The target is a DUF1653 domain-containing protein.

Target sequence: MQQLQIGRVYRHFKGDYYLVEALAKDSESGEPCVIYRKLYGDGGLWVRPLAMFLSKVDREKYPDAEQEYRFALQDIPSAAGHE

Starting minibinder sequence: ENQVLFLAKGLGMSPRQYRRRLEAQFENLKDWLKKISPKLFENYERHHKKRMRQAEAAIAAAQ

The predicted pose of the binder on its target:
């Protein structure tokens, strides 16, 4: 149901923000992976399988989480218009 | 190492196209980040400047 939006900001359910940079493939398994960047700390890159990035919060472990998905797309007004 | 060149190639973009993406991302995010946390914005801005310098180097190398 949720589709990855490249170039957009996501909030991890624990409160940190990330910018999705790209979708890539694992060269050995062919599995799609998300390349995303911390908007805090050293600004470094992380990689995670696409299915895991889009997965829901484990409600048994985190019953009080305020969002349904582990990473929630943030609604940021776009400055880009029609070009 | 020029991370901008690596990412631009992975996205199928020229260095100039990727620089424009960096600029658009910065303009879209800056006001929102300042509202969320001035510290997060300061961090993002510092790394953005580094990435812009890397993009300029990649463009120059492609001449």
């Amino acid at each position: 149901m949720q589709q990855l939006q490249i170039g957009r900001v996501y909030r991890h359910f624990k409160g940190d923000y990330y910018l999705v940079e790209a979708l890539a493939k694992d060269s050995e398994s062919g599995e799609p992976c998300v390349i995303y960047r911390k908007l805090y700390g050293d600004g470094g890159l992380w990689v995670r399988p696409l299915a895991m990035f889009l997965s829901k919060v484990d409600r048994e472990k985190y019953p009080d989480a305020e969002q349904e998905y582990r990473f929630a797309l943030q609604d940021i007004p776009s400055a880009a218009g029609h070009e | 190492e020029n991370q901008v060149l690596f990412l631009a190639k992975g996205l199928g973009m020229s260095p100039r196209q990727y620089r424009r993406r960096l600029e658009a991302q910065f303009e879209n995010l800056k006001d929102w980040l300042k509202k969320i946390s001035p510290k997060l914005f300061e961090n993002y801005e510092r790394h953005h400047k580094k990435r812009m310098r890397q993009a300029e180097a990649a463009i120059a190398a492609a001449q």

All structures and effects on binding described here are computed, and none has been tested by experiment.

Round 1 makes L11F+N28D+I36A+Y44N, and relative to the starting design, predicted binding deteriorates. Beforehand, binder L11, I36 and Y44 rest against target A22, Y17 and L39 respectively, while binder N28 hydrogen-bonds to the backbone of target A79. The variant cannot be placed reliably on the target. Disturbing contacts on all three helices at once may be too much, but no single change can be blamed. The starting design remains the incumbent.

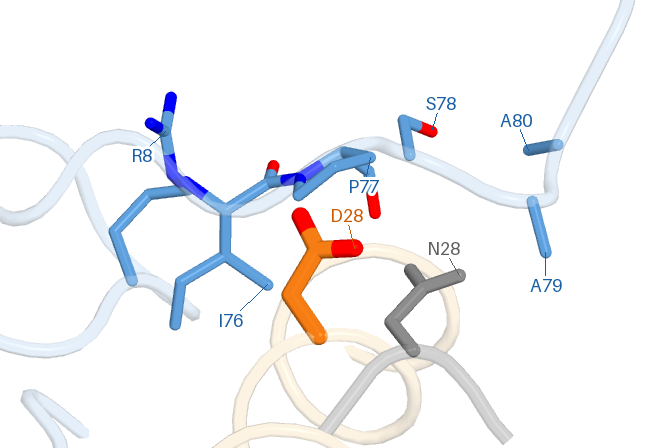
N28D near target R8, I76 and A79, with the variant laid onto the earlier pose; the old side chain is gray, the new one orange and the target's residues blue. Here and below, any dashes link polar atoms that lie close in one sampled model; a bond that most other predictions lack is treated as absent in the text.

In round 2, the R21E+R51S form of the binder is predicted to grip the target less tightly. In the incumbent, R21 hydrogen-bonds to the backbone of target E21, and R51 lies against target R37 despite their shared positive charge. The variant has no trustworthy bound structure and is dropped. A glutamate near target E21 could be repelled, though the loss of R51's packing could matter as much.

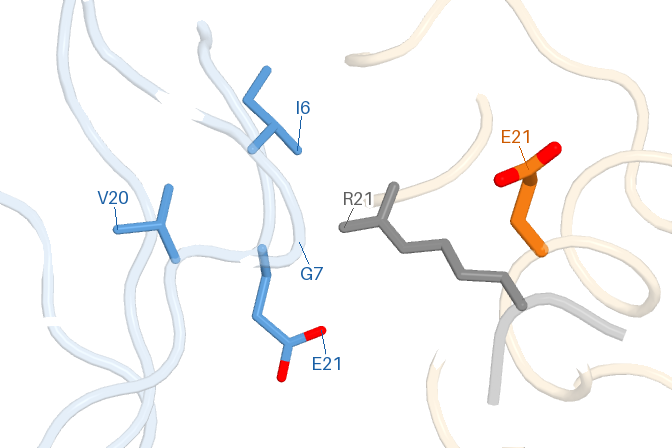
R21E beside target I6, G7, V20 and E21.

Round 3 tries R21Y alone, which roughly matches the incumbent in predicted binding. The tyrosine gives up arginine's backbone hydrogen bond and only grazes target G7 and E21, and binder Y18 loses its hydrogen bond to target E21. Meanwhile binder Q25 and L29 settle against target L19, and binder H47 against target G43. These gains may offset the losses. The change is not adopted.

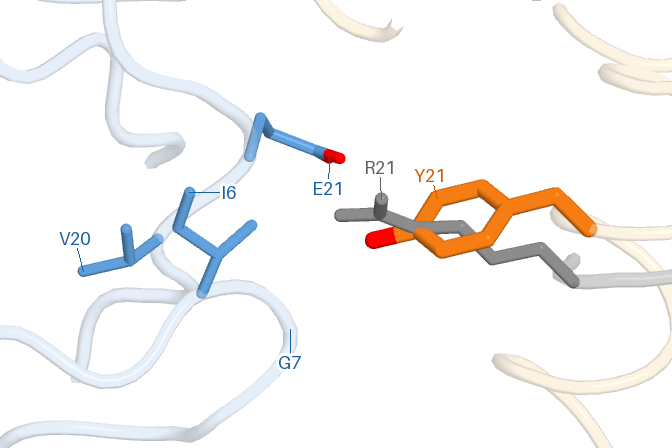
R21Y beside target I6, G7, V20 and E21.

In round 4, Q3E+G10A is expected to strengthen the complex. Binder Q3's hydrogen bond to target R37 becomes a salt bridge from E3, which also lies against target L45. Binder A10 brushes target A22 and L23 where glycine had no steady contact, and binder F6 gains packing with target I35. The charge pair is a plausible source of the gain, and alanine may also steady the first helix, but the two effects are not separated. Both changes enter the incumbent.

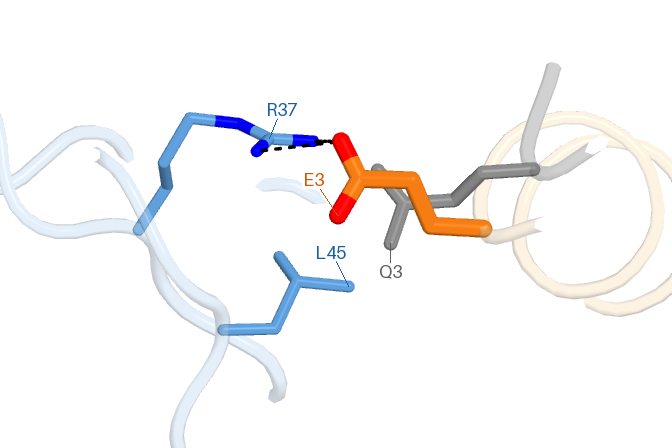
Q3E with target R37 and L45.

Round 5 makes L29N, which would seem to leave predicted affinity far lower. Binder L29, on the second helix, sits against the hydrophobic side chains of target V9 and L19. With asparagine there, no dependable pose emerges. The likely reading is that, among these particular neighbors, a smaller polar residue gives up leucine's packing without finding anything to replace it. The incumbent stands.

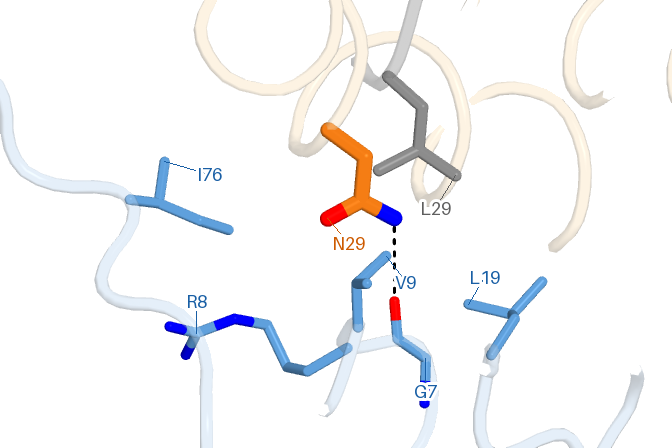
L29N among target G7, V9, L19 and I76.

Round 6 brings M13L+N28E+W32F+H47Q, and against the incumbent, modeled binding deteriorates. Binder F32 keeps tryptophan's contacts with target V9, Q74 and I76 but not with Y17. Binder H47 had hydrogen-bonded to the backbone of target D42 and packed against D42 and G43, whereas Q47 only skims D42. Binder L40 shifts from target Y40 to L39, position 28 stays marginal, and position 13 has no steady contact either way. Thinner contacts at 32 and 47 may explain the loss, and the set is discarded.

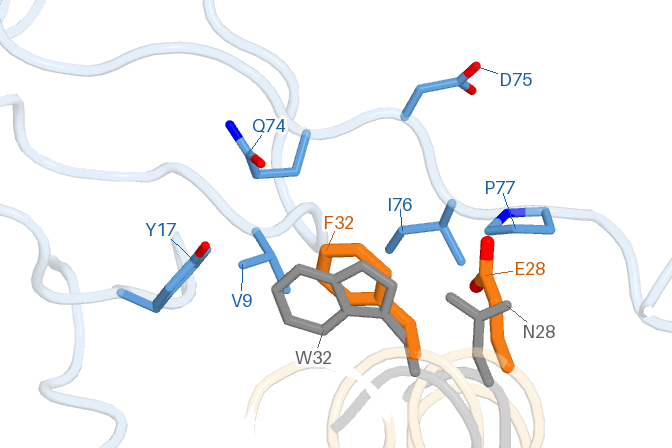
W32F and N28E near target V9, Y17, Q74 and I76.

In round 7, the L40P+Y44F+H47W+R51V form is predicted to hold the target less tightly. All four changes fall on the third helix. Binder P40 loses leucine's contact with target Y40, W47 trades histidine's hold on target D42 and G43 for packing against R37, and V51 scarcely reaches that arginine. Binder F44 still meets target L39, and binder N43 gains packing with target G41. Proline may also distort the helix, though its share of the loss is unknown. Nothing is carried forward.

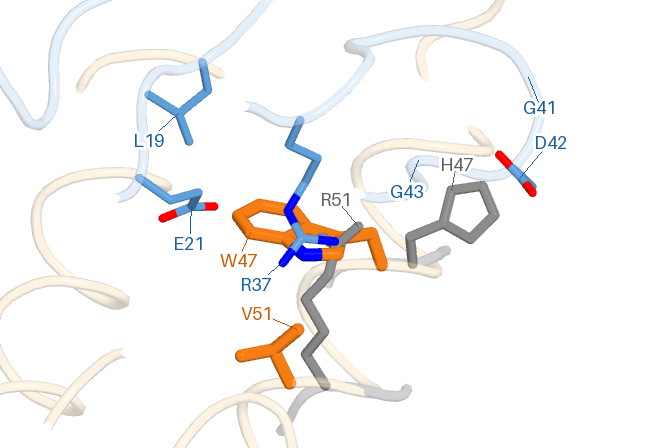
H47W and R51V near target E21, R37, D42 and G43.

Round 8 combines L29N+W32F+I36V+K39E, and the set outperforms the incumbent in predicted binding. Binder N29 now hydrogen-bonds to the backbone of target G7 while touching V9. Binder F32 lies against target V9, Y17, Q74 and D75, V36 keeps the contact with target Y17, and position 39 still has no steady partner. Binder Q25 gains packing with target G7, and binder L33 with target V9 and L39, although binder L40 leaves target Y40 and H47 loses its backbone hydrogen bond.

The contrast with round 5, where L29N alone is very costly, shows how much a change depends on its neighbors. Smaller side chains at 32 and 36 may let the second helix seat so that asparagine can reach a backbone partner. All four changes are kept.

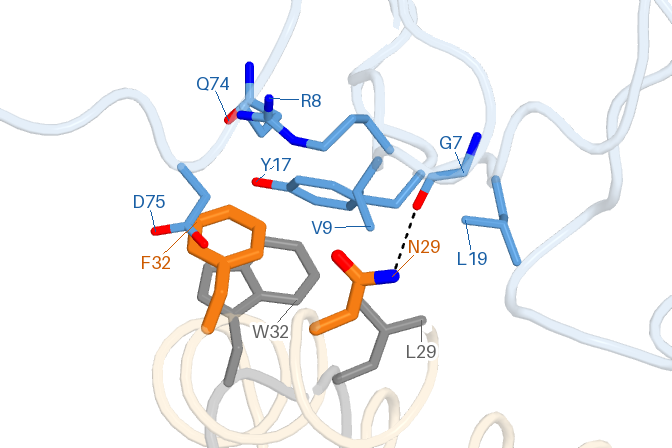
W32F and L29N among target G7, V9, Y17, Q74 and D75.

In round 9, N29L+F32W+H47Q+Q54E appears to leave computed affinity lower. Binder L29 still touches target V9, but its side chain cannot hydrogen-bond to G7. Binder W32 meets target V9, Y17 and I76 while losing Q74 and D75. The packing that binder Q25 and L33 had just gained disappears, and binder L40 returns to target Y40. Binder Q47 swaps histidine's contact with target G43 for faint ones with G41 and D42, and position 54 stays off the interface. The reversions plausibly undo the new seating of the second helix, and the set is rejected.

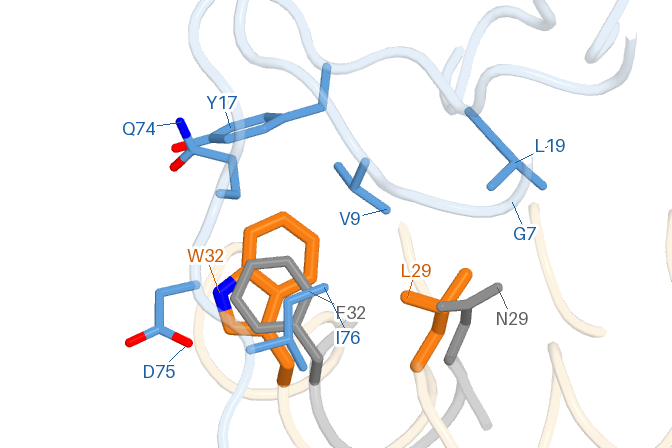
F32W and N29L among target G7, V9, Y17 and I76.

Round 10 makes H47I, and relative to the incumbent, predicted binding improves. Histidine was resting only on target G43, while isoleucine reaches R37 and L39 as well. A branched hydrophobic side chain seems well suited to the surface formed by that leucine and the aliphatic stem of the arginine.

The neighbors adjust too. Binder N43 leaves target Y40 and moves its hydrogen bond from the backbone of target G41 to that of L39, binder R46 takes up the G41 backbone, and binder R51 forms a salt bridge with target E21. The gain belongs to this one change, though part of it may be indirect, and I47 joins the incumbent.

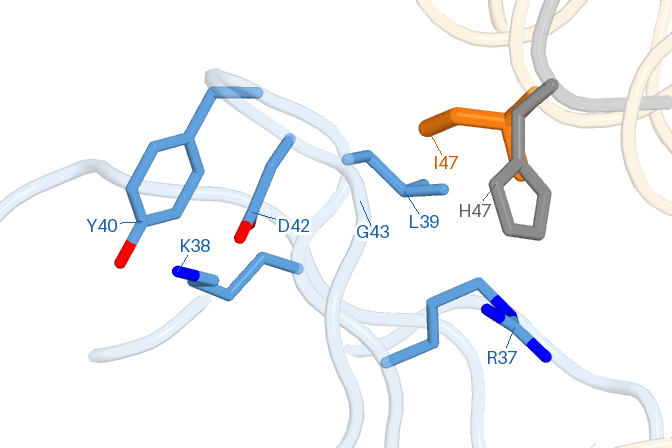
H47I with target R37, L39, D42 and G43.

In round 11, the F32W+V36I form is modeled as gripping the target less tightly. Locally, little seems lost: binder W32 adds target V9 to the Q74 and D75 contacts that F32 makes in this incumbent, and I36 meets target Y17 as valine did. However, binder N29 loses its hydrogen bond to target G7, and both N29 and binder L33 come away from target V9. The bulkier pair may prop the helix off the surface. F32 and V36 stay.

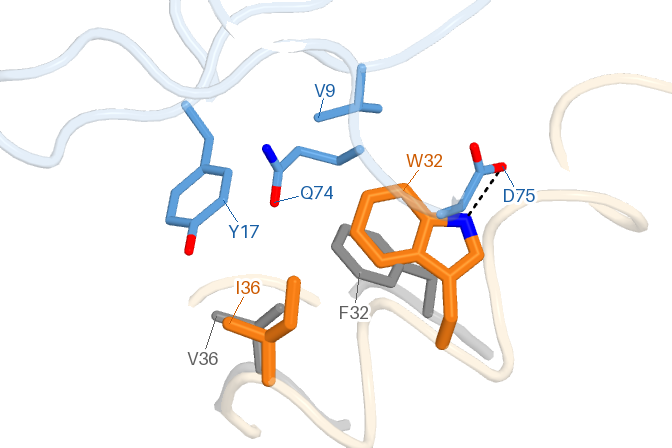
F32W and V36I near target V9, Y17, Q74 and D75.

Round 12 tries E3R+R21K, which underperforms the incumbent in predicted binding. Binder E3's salt bridge to target R37 and its contact with L45 give way to an arginine sitting close to another arginine. Binder position 21 is peripheral either way, with arginine brushing target I6 and G7 and lysine only I6. The charge reversal at position 3 is therefore the likelier cause. Neither change is kept.

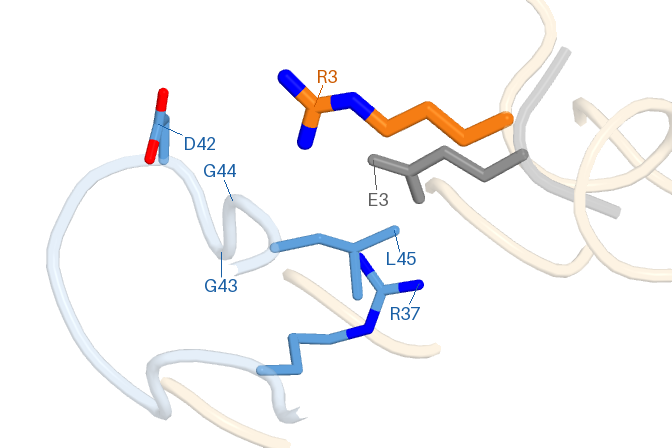
E3R near target R37, D42 and L45.

In round 13, Q25M+N29D+R46P+R51F is expected to weaken the complex greatly. In the incumbent, Q25 lies against target G7 and L19, N29 and R46 hydrogen-bond to the backbones of target G7 and G41, and R51 pairs with target E21. The variant yields no credible pose, so any explanation rests on chemistry alone. Aspartate lacks asparagine's side-chain hydrogen-bond donor, proline tends to break a helix, and phenylalanine cannot form a salt bridge. Any of these could contribute, and the incumbent holds.

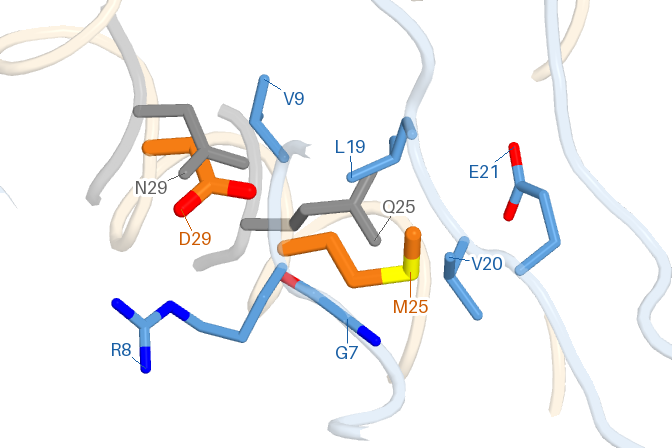
N29D and Q25M near target G7, V9, L19 and E21.

Round 14 makes L5T+R21Y, which would seem to leave predicted affinity higher. The contacts do not explain why. Binder position 5 has no steady contact before or after, and Y21 grazes target I6 and G7 much as arginine did. Binder Y18 even loses its hydrogen bond to target E21, and binder R51 its packing against target R37. Since R21Y alone is about neutral in round 3, the gain could come from T5 or from the altered background. Both changes go into the incumbent.

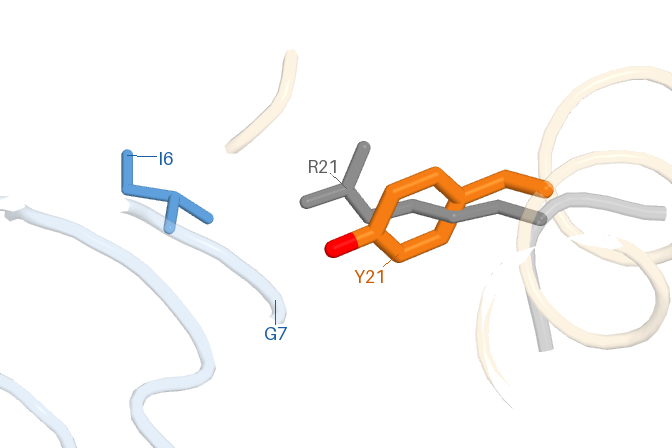
R21Y beside target I6 and G7.

Round 15 tries N29L alone, and compared with the incumbent, computed binding deteriorates. Leucine keeps the contact with target V9 and adds D75, but the hydrogen bond to the G7 backbone is gone. Binder Q25 also loses target G7, binder F32 loses target Y17, and binder L33 loses target L39. This isolates the value of asparagine in the present background, where it probably helps position the whole helix. The preference is the reverse of that in round 5, and N29 stays.

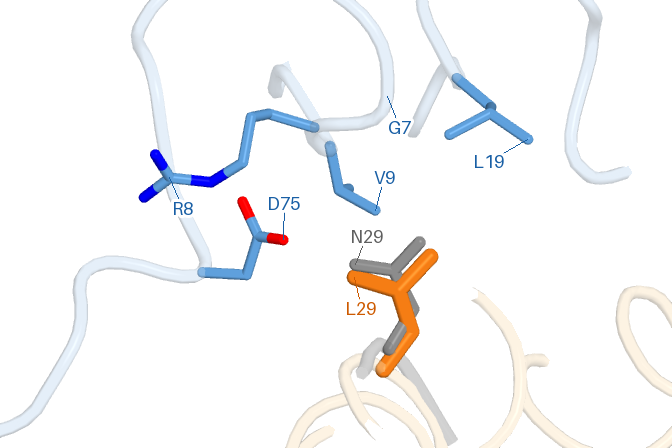
N29L among target G7, V9, L19 and D75.

In round 16, the L11I+Y21L form is predicted to have a looser grip on the target. Binder I11 still rests on target A22, while L21 loses tyrosine's light touch on target I6 and G7. Binder Y18 regains its hydrogen bond to target E21, but binder Q25 parts from target L19 and binder I47 from target R37. These more distant losses suggest a small shift of the binder, which either change might cause. The pair is set aside.

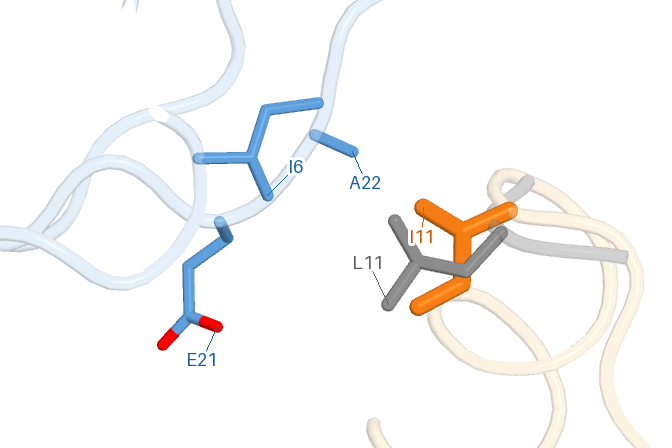
L11I near target I6, E21 and A22.

Round 17 makes Q25E, which about matches the incumbent in modeled binding. Glutamate lies against target G7 and L19 just as glutamine does. The two side chains are nearly the same shape, so this contact appears to depend more on fit than on charge. The incumbent keeps Q25.

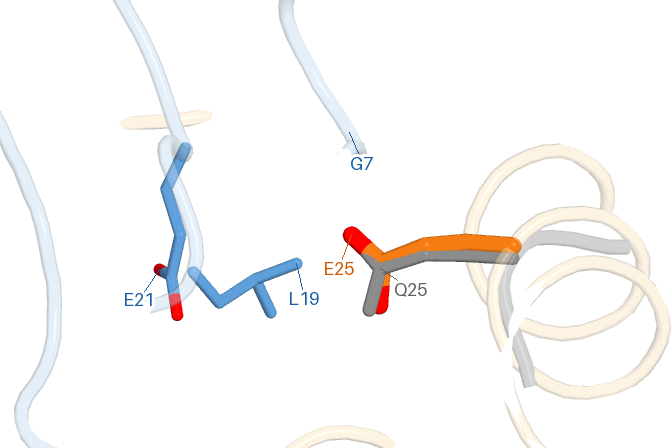
Q25E with target G7, L19 and E21.

In round 18, L7K+A10V+Y21Q+F32T is expected to weaken the complex severely. Binder K7 turns leucine's packing against target E21 into a salt bridge, but also brings a positive charge close to target R37. Along the same helix, binder E3, F6 and L11 lose their packing with target L45, I35 and A22, and binder positions 10 and 21 lose their faint contacts.

Binder T32 keeps target Q74 and hydrogen-bonds to the backbone of I76, but gives up V9, Y17 and D75. Binder Y44 and R51 pick up packing with target L39 and R37. The new contacts apparently cannot repay the packing lost on the first two helices, and the set is dropped.

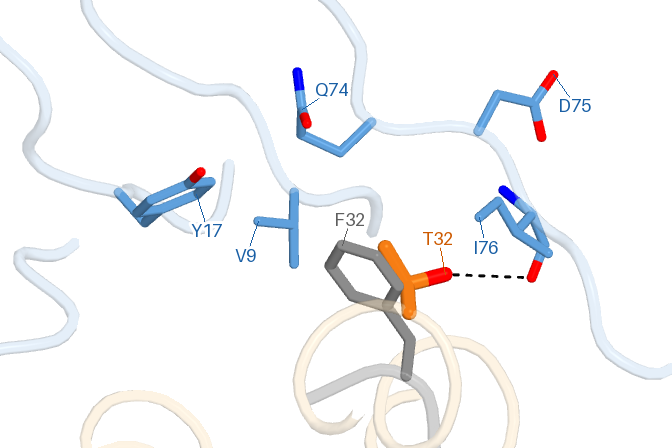
F32T among target V9, Y17, Q74, D75 and I76.

The best design overall is the incumbent from round 14, which is predicted to bind far better than the start. It carries Q3E+L5T+G10A+R21Y+L29N+W32F+I36V+K39E+H47I.

Final sequence: ENEVTFLAKALGMSPRQYRRYLEAQFENNKDFLKKVSPELFENYERIHKKRMRQAEAAIAAAQ

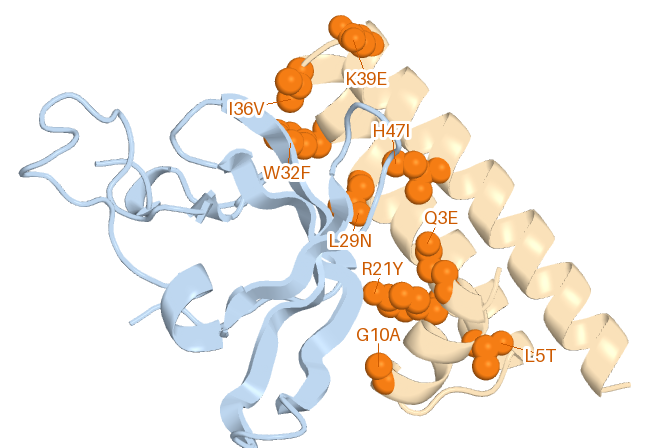
The whole final complex, with the target pale blue, the binder pale orange and the side chains that differ from the start as orange spheres.

On the binder's first helix, the predictions favor an acidic residue at position 3 to pair with target R37, alongside hydrophobic F6, L7 and L11 against target I35, E21 and A22. On the second, they favor asparagine at 29, bonded to the backbone of target G7, together with phenylalanine at 32, leucine at 33 and valine at 36 to cover target V9, Y17 and L39. These are best treated as a unit, since N29 is strongly disfavored in the background with W32 and I36. Position 25 accepts glutamine or glutamate against target G7 and L19.

On the third helix, the predictions favor isoleucine at 47 against target R37, L39 and G43. It is supported by binder L40 on target Y17 and L39, binder N43 bonded to the L39 backbone, and binder R51 paired with target E21. Binder T5, A10, Y21 and E39 arrive in successful sets but make little or no contact, so their individual value is uncertain.

The things to avoid are inferred mostly from combined changes: added positive charge on the first helix near target R37, extra bulk at 32 and 36, a small polar residue at 32, and proline in the third helix. Above all, the predictions favor side chains that leave their neighbors seated, because a contact gained at one position can come with larger losses along the rest of the helix.